The target is a DUF4178 domain-containing protein from Chryseobacterium, or possibly one domain of it: MSTVISYENEYFDPVTKEEALASNEFVKIIKINGRTKIREEYIGGVVVEVTYYQENEPTAEIFAQYPLPILVNIIHRKETRGNYLKEEMLSYNKDREIQFRSFAFNIVHQSTEQSICFGSYDLETGEVKNDSVVKTKYDAYGDAAYTYYYDVSGKVYVMEEGNGGLFSGEFPESYYSEALPLFPETENKDNTGLKSL

The starting design is a 79-residue minibinder: MDFVERFVRKAIKEVERIVRKDLGIDNFEIDYDVFETDDDLEVEIRVKNLDDPGDEYTFTINNPSLNFRGGFFYRRLRR

Computed backbone of the complex, before any changes:
């Protein structure tokens, strides 16, 4: 088991431990076996918010470790397809109640942490809220080229141009035209977008 | 600090980073509006470049985009 500690400043840029501790506001990141386990956000030398990547430990133990008034977000790593991982998050308020009638998801490239799709599930039904879904098409340099928004039926209705990369699509256009499926389709269900580049 | 106050603070910091680092604007003014529902929390952040009247930006940051560090929504820029 390996534990590595790193730090970010108040803008979430990597900094040294000395730089973090010299500032009023910073993030302490605890990685276990190469994966983020805990992000502790500090103001004035005290933790004010935490993001906890829960595995088998009970939620009650997490709340005991980070008592009120510390805000707690709990993330679960749910599903991997190819290089992409889906993360799901519940945000708890100062009364230890779930903040929203939803829980968030993010589909991220495991090595670059680049998000291709995010949105929310309805907390009661577990279904994707189509109009919460956002998908991002990136250019060859890794910058956002287009961002896609969806209506309640799951059809794309707004496309915002970022850097405007003209032919920088790694997934089929059908992936972006509809809110579902959340993972890009592949020929063998692994990597269709990359093959069509 | 409650959930909304914490969220707004972080959203403003992310916008300040983008404005200084990506847009190259050092002298600016920020205001914002918060839109909270049962399903989500969204902040509209408006930036005015004080060195270039008429150079203004609007950022929209919601709960999923902010809390999943490095998400594209942290860089929603409109010109």
């Amino acid at each position: 088991m390996s534990t590595v500690i790193s730090y970010e400043n108040e803008y979430f840029d990597p900094v040294t431990k000395e730089e973090a501790l010299a500032s009023n506001e910073f993030v302490k990141i605890i990685k276990i076996n190469g994966r983020t386990k805990i992000r502790e956000e500090y103001i004035g030398g005290v933790v004010v918010e935490v993001t906890y990547y829960q595995e088998n430990e009970p939620t009650a133990e997490i709340f005991a470790q980070y008592p009120l008034p510390i805000l707690v977000n709990i993330i679960h790593r749910k599903e991997t397809r190819g290089n992409y991982l889906k993360e799901e998050m519940l945000s708890y308020n100062k009364d230890r109640e779930i903040q929203f009638r939803s829980f968030a998801f993010n589909i991220v490239h495991q090595s670059t942490e680049q998000s291709i799709c995010f949105g929310s599930y309805d907390l009661e039904t577990g279904e994707v809220k189509n109009d919460s879904v956002v998908k991002t098409k990136y250019d060859a340099y890794g910058d956002a080229a287009y961002t896609y928004y969806y209506d309640v039926s799951g059809k794309v209705y707004v496309m915002e141009e970022g850097n405007g990369g003209l032919f920088s699509g790694e997934f089929p256009e059908s992936y972006y035209s509809e809110a579902l499926p959340l993972f890009p389709e592949t020929e063998n269900k692994d990597n269709t977008g990359l093959k069509s580049l | 600090m409650d959930f909304v106050e914490r969220f707004v603070r972080k959203a403003i910091k992310e916008v300040e980073r983008i404005v200084r680092k990506d847009l190259g604007i050092d002298n600016f003014e920020i205001d914002y509006d918060v839109f909270e529902t049962d399903d989500d929390l969204e902040v509209e952040i408006r930036v005015k470049n004080l060195d270039d009247p008429g150079d203004e930006y609007t950022f929209t940051i919601n709960n999923p985009s902010l809390n999943f560090r490095g998400g594209f929504f942290y860089r929603r820029l409109r010109r």

The site is a face of target strands and their neighboring loops. The binder's first helix sets R6, R9, K10 and K13 against the target's acidic E10, E25, E41 and E49, while its F3 lies against target S91, Q99 and F100. The short second helix places F68 among target residues that include I75, M89, A104 and F105, and the binder loop carrying D38 and D39 runs beside target R101 and S102. All structures and binding outcomes here are computed, not measured.

## Mutant 1: D39S + F72M

Relative to the starting design, D39S + F72M makes the predicted interaction neither stronger nor weaker. Binder loop residue D39 forms salt bridges with target R101 and K129. Serine gives these up but hydrogen bonds to K129 and keeps the backbone hydrogen bond to target S102, which suggests that the charge is dispensable. Loop position 72 has no lasting target contact with either side chain. Neither mutation is kept.

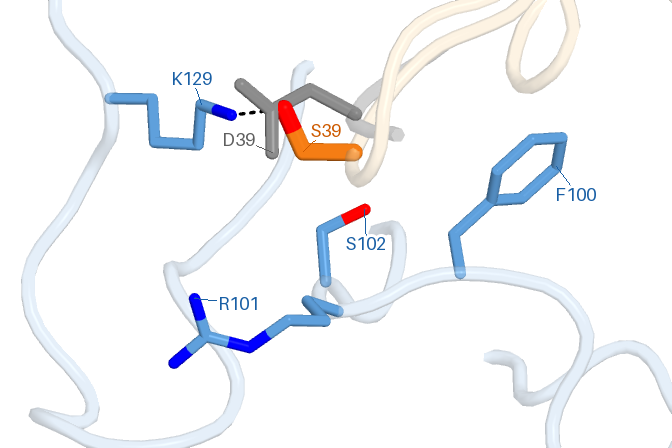
D39S beside target F100, R101, S102 and K129, with the old side chain in gray, the new one in orange and target residues in blue. The close-ups each come from a single predicted structure, whose polar contacts are dashed; the description keeps to bonds found in a majority of the models.

## Mutant 2: P64A + G70H

With P64A + G70H, the complex is predicted to be more stable. In the second helix, P64 rests against target A104, whereas alanine only grazes A104, F118 and G119. In the following loop, histidine reaches target S115, where glycine made no lasting contact. Elsewhere, binder E14 and R17 meet target F12 and D13, and binder N63 gains a hydrogen bond to target S91. The benefit could come from the added side chain, from a subtle reseating of the binder, or from both, so neither mutation can take the credit alone. This becomes the working design.

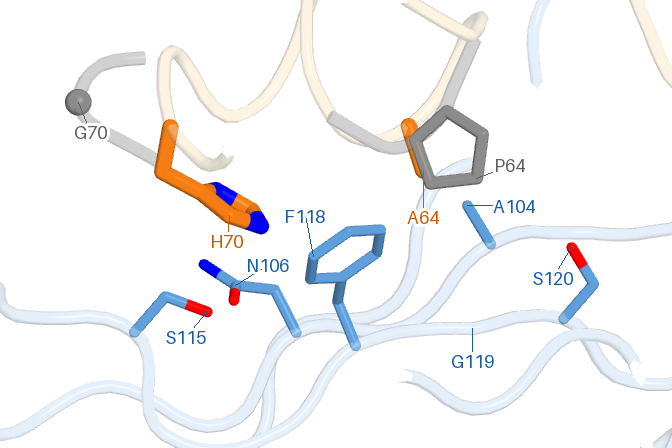
P64A + G70H with target A104, N106, S115, F118, G119 and S120.

## Mutant 3: D22E

Following D22E, the binder is expected to bind as tightly as the working design. This first-helix position does not engage the target as either acid, so an extra methylene has little to offer. A salt bridge from binder R17 to target D13 disappears without evident cost. D22 stays.

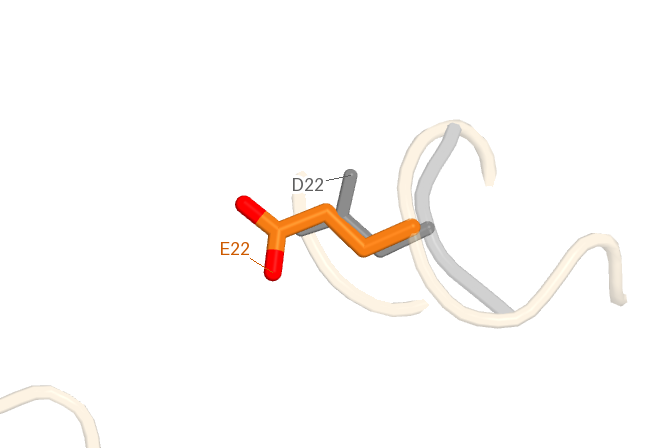
D22E, with no target residue close enough to be drawn.

## Mutant 4: R6P + E16Q

The R6P + E16Q variant should, by prediction, bind about as well as the working design. That is surprising, because R6 bridges to target E41 and E49 and lies along V48 and L71, while proline, a poor helix residue, only brushes E49 and L71. At binder position 16, glutamine still touches target Y11 but loses the hydrogen bond.

Binder F3 and N63 also leave target F100, and N63 loses its bond to S91. New contacts may compensate: binder M1 reaches target Q99 and F100, and D2 hydrogen bonds to the backbone of target K94. The pair is set aside.

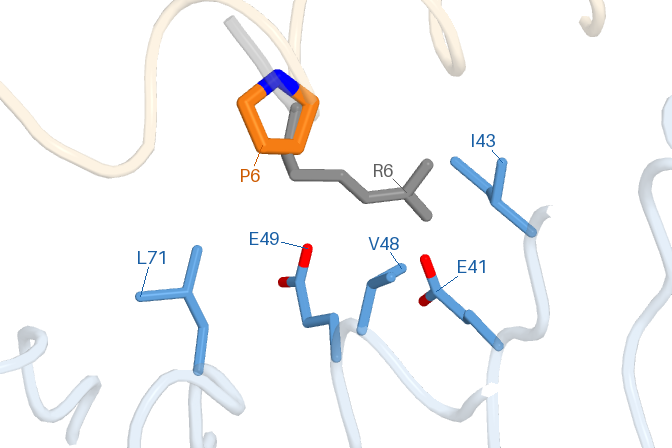
R6P with target E41, I43, V48, E49 and L71.

## Mutant 5: K13R

Given K13R, the model expects unaltered binding. Arginine keeps lysine's contacts from the first helix to target E10 and Y11, including the E10 salt bridge, and adds a bridge to target E25. Binder A64 also settles against target F118. Exposed ion pairs compete with water, which may be why another one earns nothing. K13 stays.

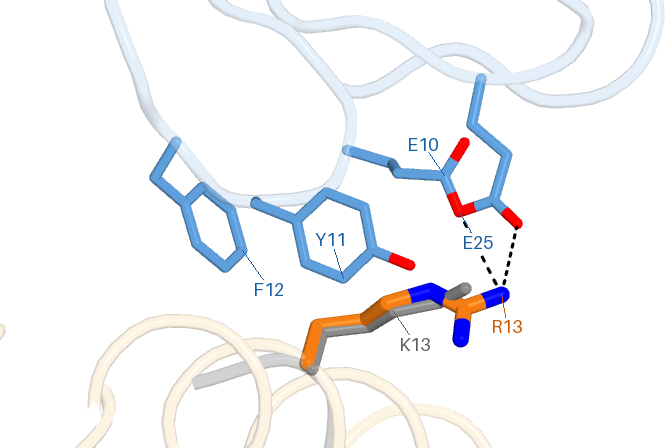
K13R with target E10, Y11, F12 and E25.

## Mutant 6: D40G + N63K

Compared with the working design, D40G + N63K weakens the predicted interaction. Binder position 40, in the second strand, only skims target F100 before and after. In the second helix, N63 hydrogen bonds to target S91 and touches F100, but lysine abandons both for a salt bridge with target E49. Binder F3 loses S91 and F100 too, and R6 trades target L71 for I43. A long, charged side chain may fit this patch poorly, although glycine could also loosen the strand. Both mutations are dropped.

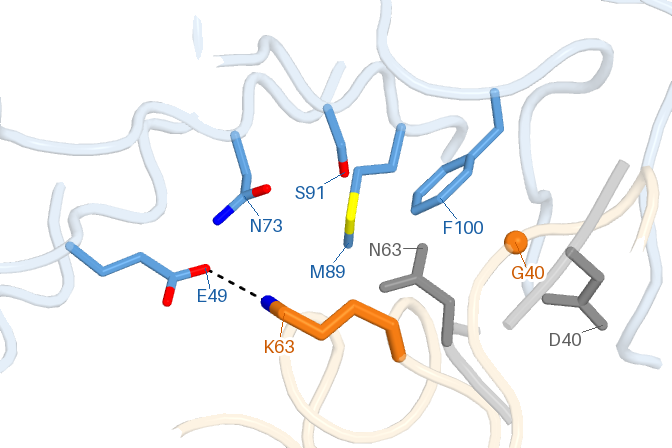
D40G + N63K with target E49, N73, M89, S91 and F100.

## Mutant 7: N63I + H70Q

If the binder acquires N63I + H70Q, the modeled complex is less stable. Isoleucine keeps the contact with target F100, but its side chain cannot hydrogen bond to S91. Glutamine at 70 still reaches target S115 and also touches F118. Elsewhere, binder F68 slips from target I75, R17 leaves target D13, and D39 exchanges target K129 for R101. The missing polar group at 63 is a plausible cause, but so is the loss of histidine. The working design is unchanged.

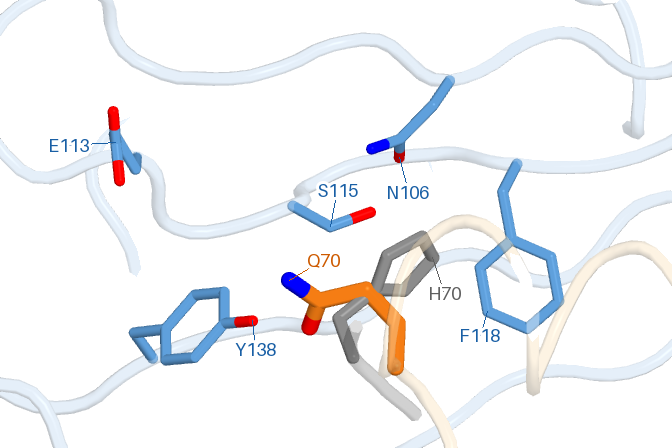
H70Q with target N106, E113, S115, F118 and Y138.

## Mutant 8: R20H

After R20H, predicted binding is about as tight as before. R20, late in the first helix, makes only glancing contact with target Y11, and histidine does not engage the target, so there was probably little to lose. Binder R9 and F73 also let go of target I43 and F118, respectively, with no clear penalty. R20 is retained.

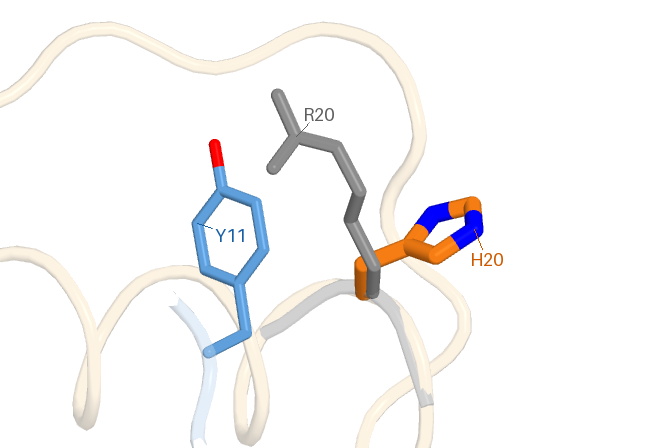
R20H beside target Y11.

## Mutant 9: K21R

The K21R variant is expected to match the working design in binding. Lysine and arginine both reach from the first helix to form a salt bridge with target D13, so either positive side chain seems to serve. K21 stays.

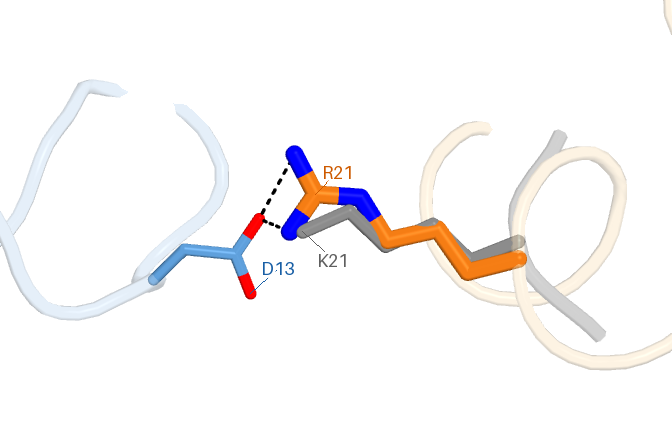
K21R beside target D13.

## Mutant 10: D38V

With D38V, the model again expects no real change in binding. Binder loop residue 38 lies against target R101 and shares a backbone-to-backbone hydrogen bond with it. Valine preserves both, as one might expect of an interaction that runs largely through the main chain. The mutation is not kept.

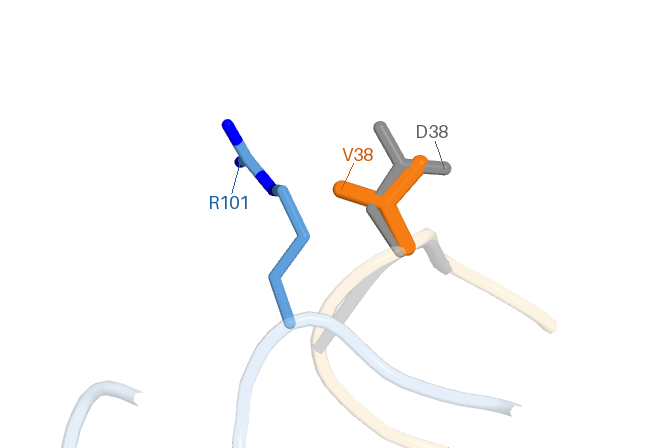
D38V beside target R101.

## Mutant 11: N67I

Relative to the working design, N67I strengthens the predicted interaction. In the second helix, N67 touches target M89, while isoleucine contacts both M89 and N73. A branched hydrocarbon probably suits the methionine better than an amide does, since it can be buried without giving up hydrogen bonds to water. It also extends the nonpolar surface next to binder F68. The gain comes despite binder R9 losing target I43 and R69 losing a salt bridge to target E8. N67I joins P64A + G70H in the working design.

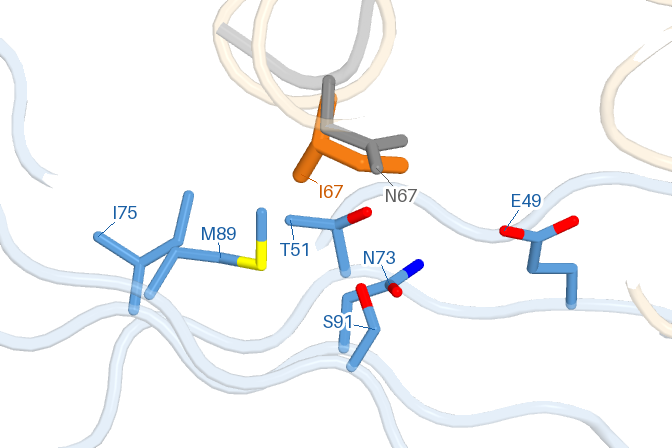
N67I with target E49, T51, N73, I75, M89 and S91.

## Mutant 12: F3L + N63T

Assuming F3L + N63T, the complex is predicted to be far less stable. The F3 ring, near the start of the first helix, spans target L71, S91, Q99 and F100, whereas leucine reaches only Q99. Threonine at 63 loses the hydrogen bond to S91 and scarcely meets F100. Both mutations withdraw from the same patch, which likely explains the size of the loss, though their shares cannot be separated. A new contact from binder I67 to target T51 does not rescue the pair, and it is dropped.

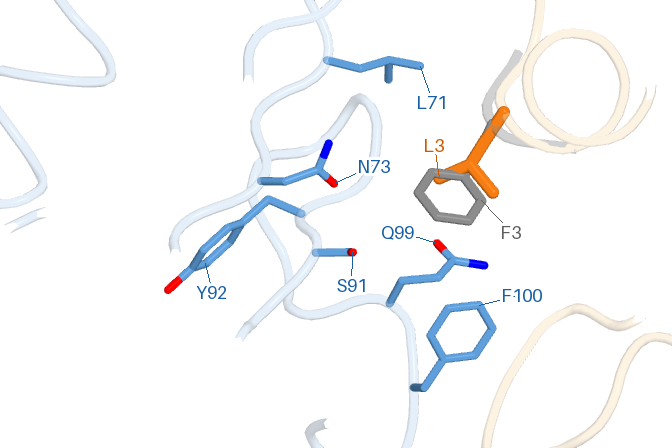
F3L with target L71, N73, S91, Y92, Q99 and F100.

## Mutant 13: E36K

Following E36K, the binder is predicted to hold the target as tightly as before. This first-strand residue only brushes target Q99 with either charge, so it seems too peripheral for the reversal to matter. New links from binder R6 to target E25 and from binder K13 to target Y11 bring no clear benefit. E36 stays.

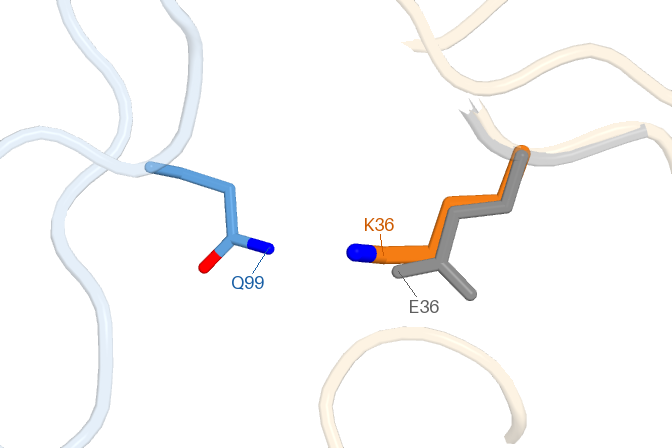
E36K beside target Q99.

## Mutant 14: R6N

The R6N variant should bind as well as the working design in the model. Arginine's salt bridges to target E41 and E49 and its contacts with V48 and L71 give way to a hydrogen bond with E49, while binder R9 regains target I43. Together with R6P, this suggests that R6 contributes less than its contacts imply, perhaps because binder K10 can pair with the same glutamates. R6 remains.

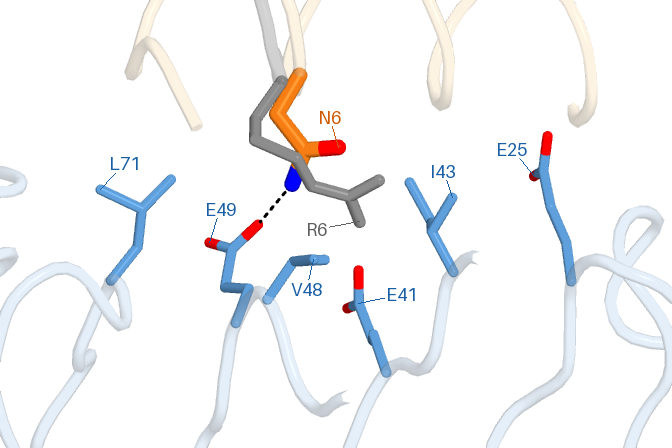
R6N with target E25, E41, I43, V48, E49 and L71.

## Mutant 15: R6K + S65Y

Given R6K + S65Y, the model expects greatly diminished binding. Lysine keeps the salt bridges to target E41 and E49 and the V48 contact, losing L71. In the second helix, tyrosine presses against target F118, which serine only grazed. Meanwhile binder N63 loses target S91 and F100, and F3 loses S91.

Since position 6 tolerated harsher changes, tyrosine is the likelier cause, although it is never tried alone. Its bulk may shift the helix away from the S91 patch. Neither mutation is kept.

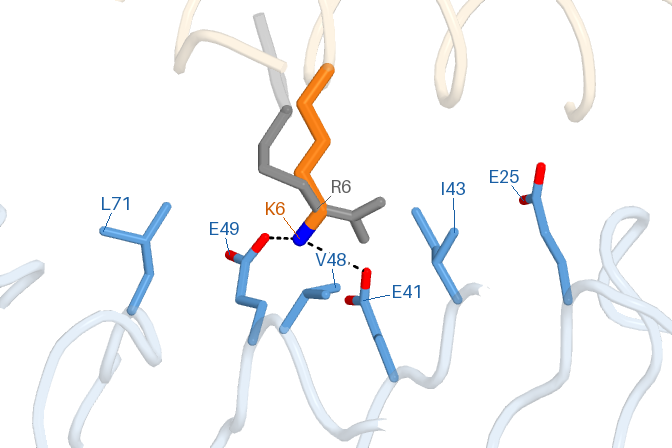
R6K with target E25, E41, I43, V48, E49 and L71.

## Mutant 16: D38E

Against the working design, D38E leaves the predicted interaction about the same. Glutamate keeps the backbone hydrogen bond and contact with target R101 and adds a salt bridge to it. With valine also neutral, the main chain appears to matter more here than the side chain. D38 stays.

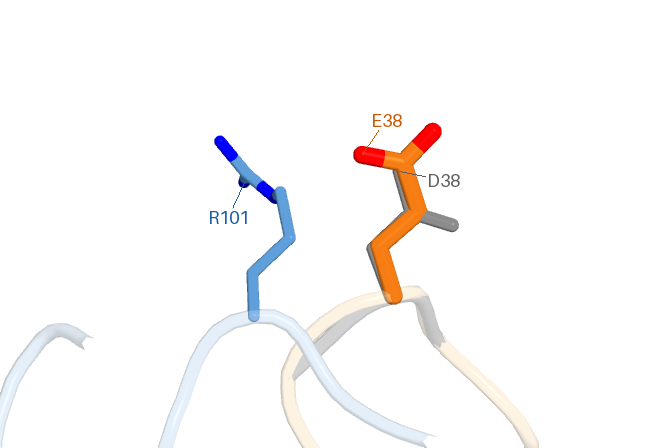
D38E beside target R101.

## Mutant 17: N63K + I67L

With N63K + I67L, the complex is expected to be less stable. Leucine keeps isoleucine's contacts with target N73 and M89. Lysine bridges to target E49, hydrogen bonds to Q99 and touches F100, but loses S91. Binder F3 comes away from target S91, Q99 and F100. F3 also lost contacts in the earlier N63K mutant, so lysine may be displacing the ring, although an effect of leucine's shape cannot be excluded. The pair is dropped.

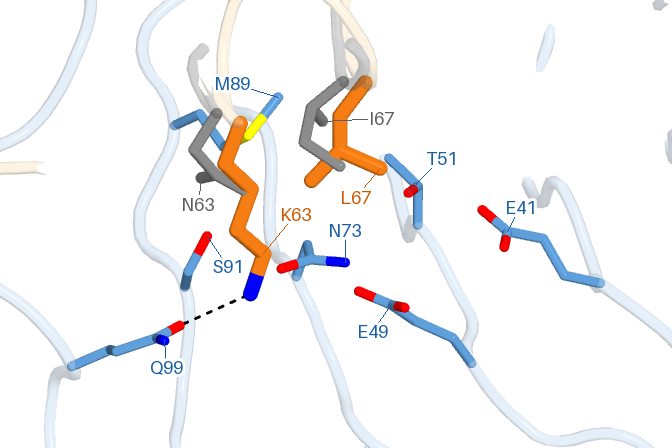
N63K + I67L with target E41, E49, T51, N73, M89, S91 and Q99.

## What the target wants

The best design carries P64A + N67I + G70H. It is predicted to bind far better than the start, with a confidently modeled interface: MDFVERFVRKAIKEVERIVRKDLGIDNFEIDYDVFETDDDLEVEIRVKNLDDPGDEYTFTINNASLIFRHGFFYRRLRR

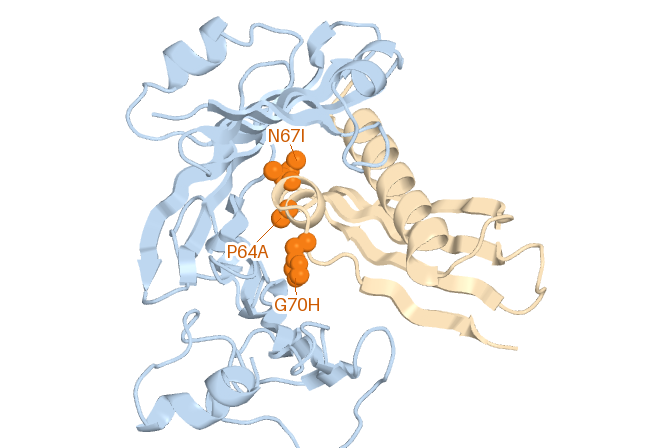
The whole final complex, with the target in pale blue, the binder in pale orange and the side chains that differ from the start as orange spheres.

The predictions favor close packing around the binder's second helix. The clearest evidence is for a branched nonpolar side chain, isoleucine, at 67 against target N73 and M89. Beside it, F68 sits among target I75, M89, A104 and F105, though it was never varied. Alanine at 64 and histidine at 70, the latter against target S115 and F118, are favored as a pair.

At the patch around target S91 and F100, the models favor an aromatic ring at binder position 3 and a compact hydrogen-bonding amide at 63. Every mutant that replaces N63 has weaker predicted binding, but each carries a second mutation, and R6P + E16Q loses the N63 contacts without penalty, so that preference is an inference. The changes to avoid are probably a smaller residue at 3, lysine or a beta-branched residue at 63, and a bulky ring at 65.

Basic residues on the first helix complement the target's acidic surface, and the binder's 38–39 loop makes backbone hydrogen bonds with target R101 and S102. Both regions tolerate substitution in the models, and extra salt bridges there bring no predicted gain.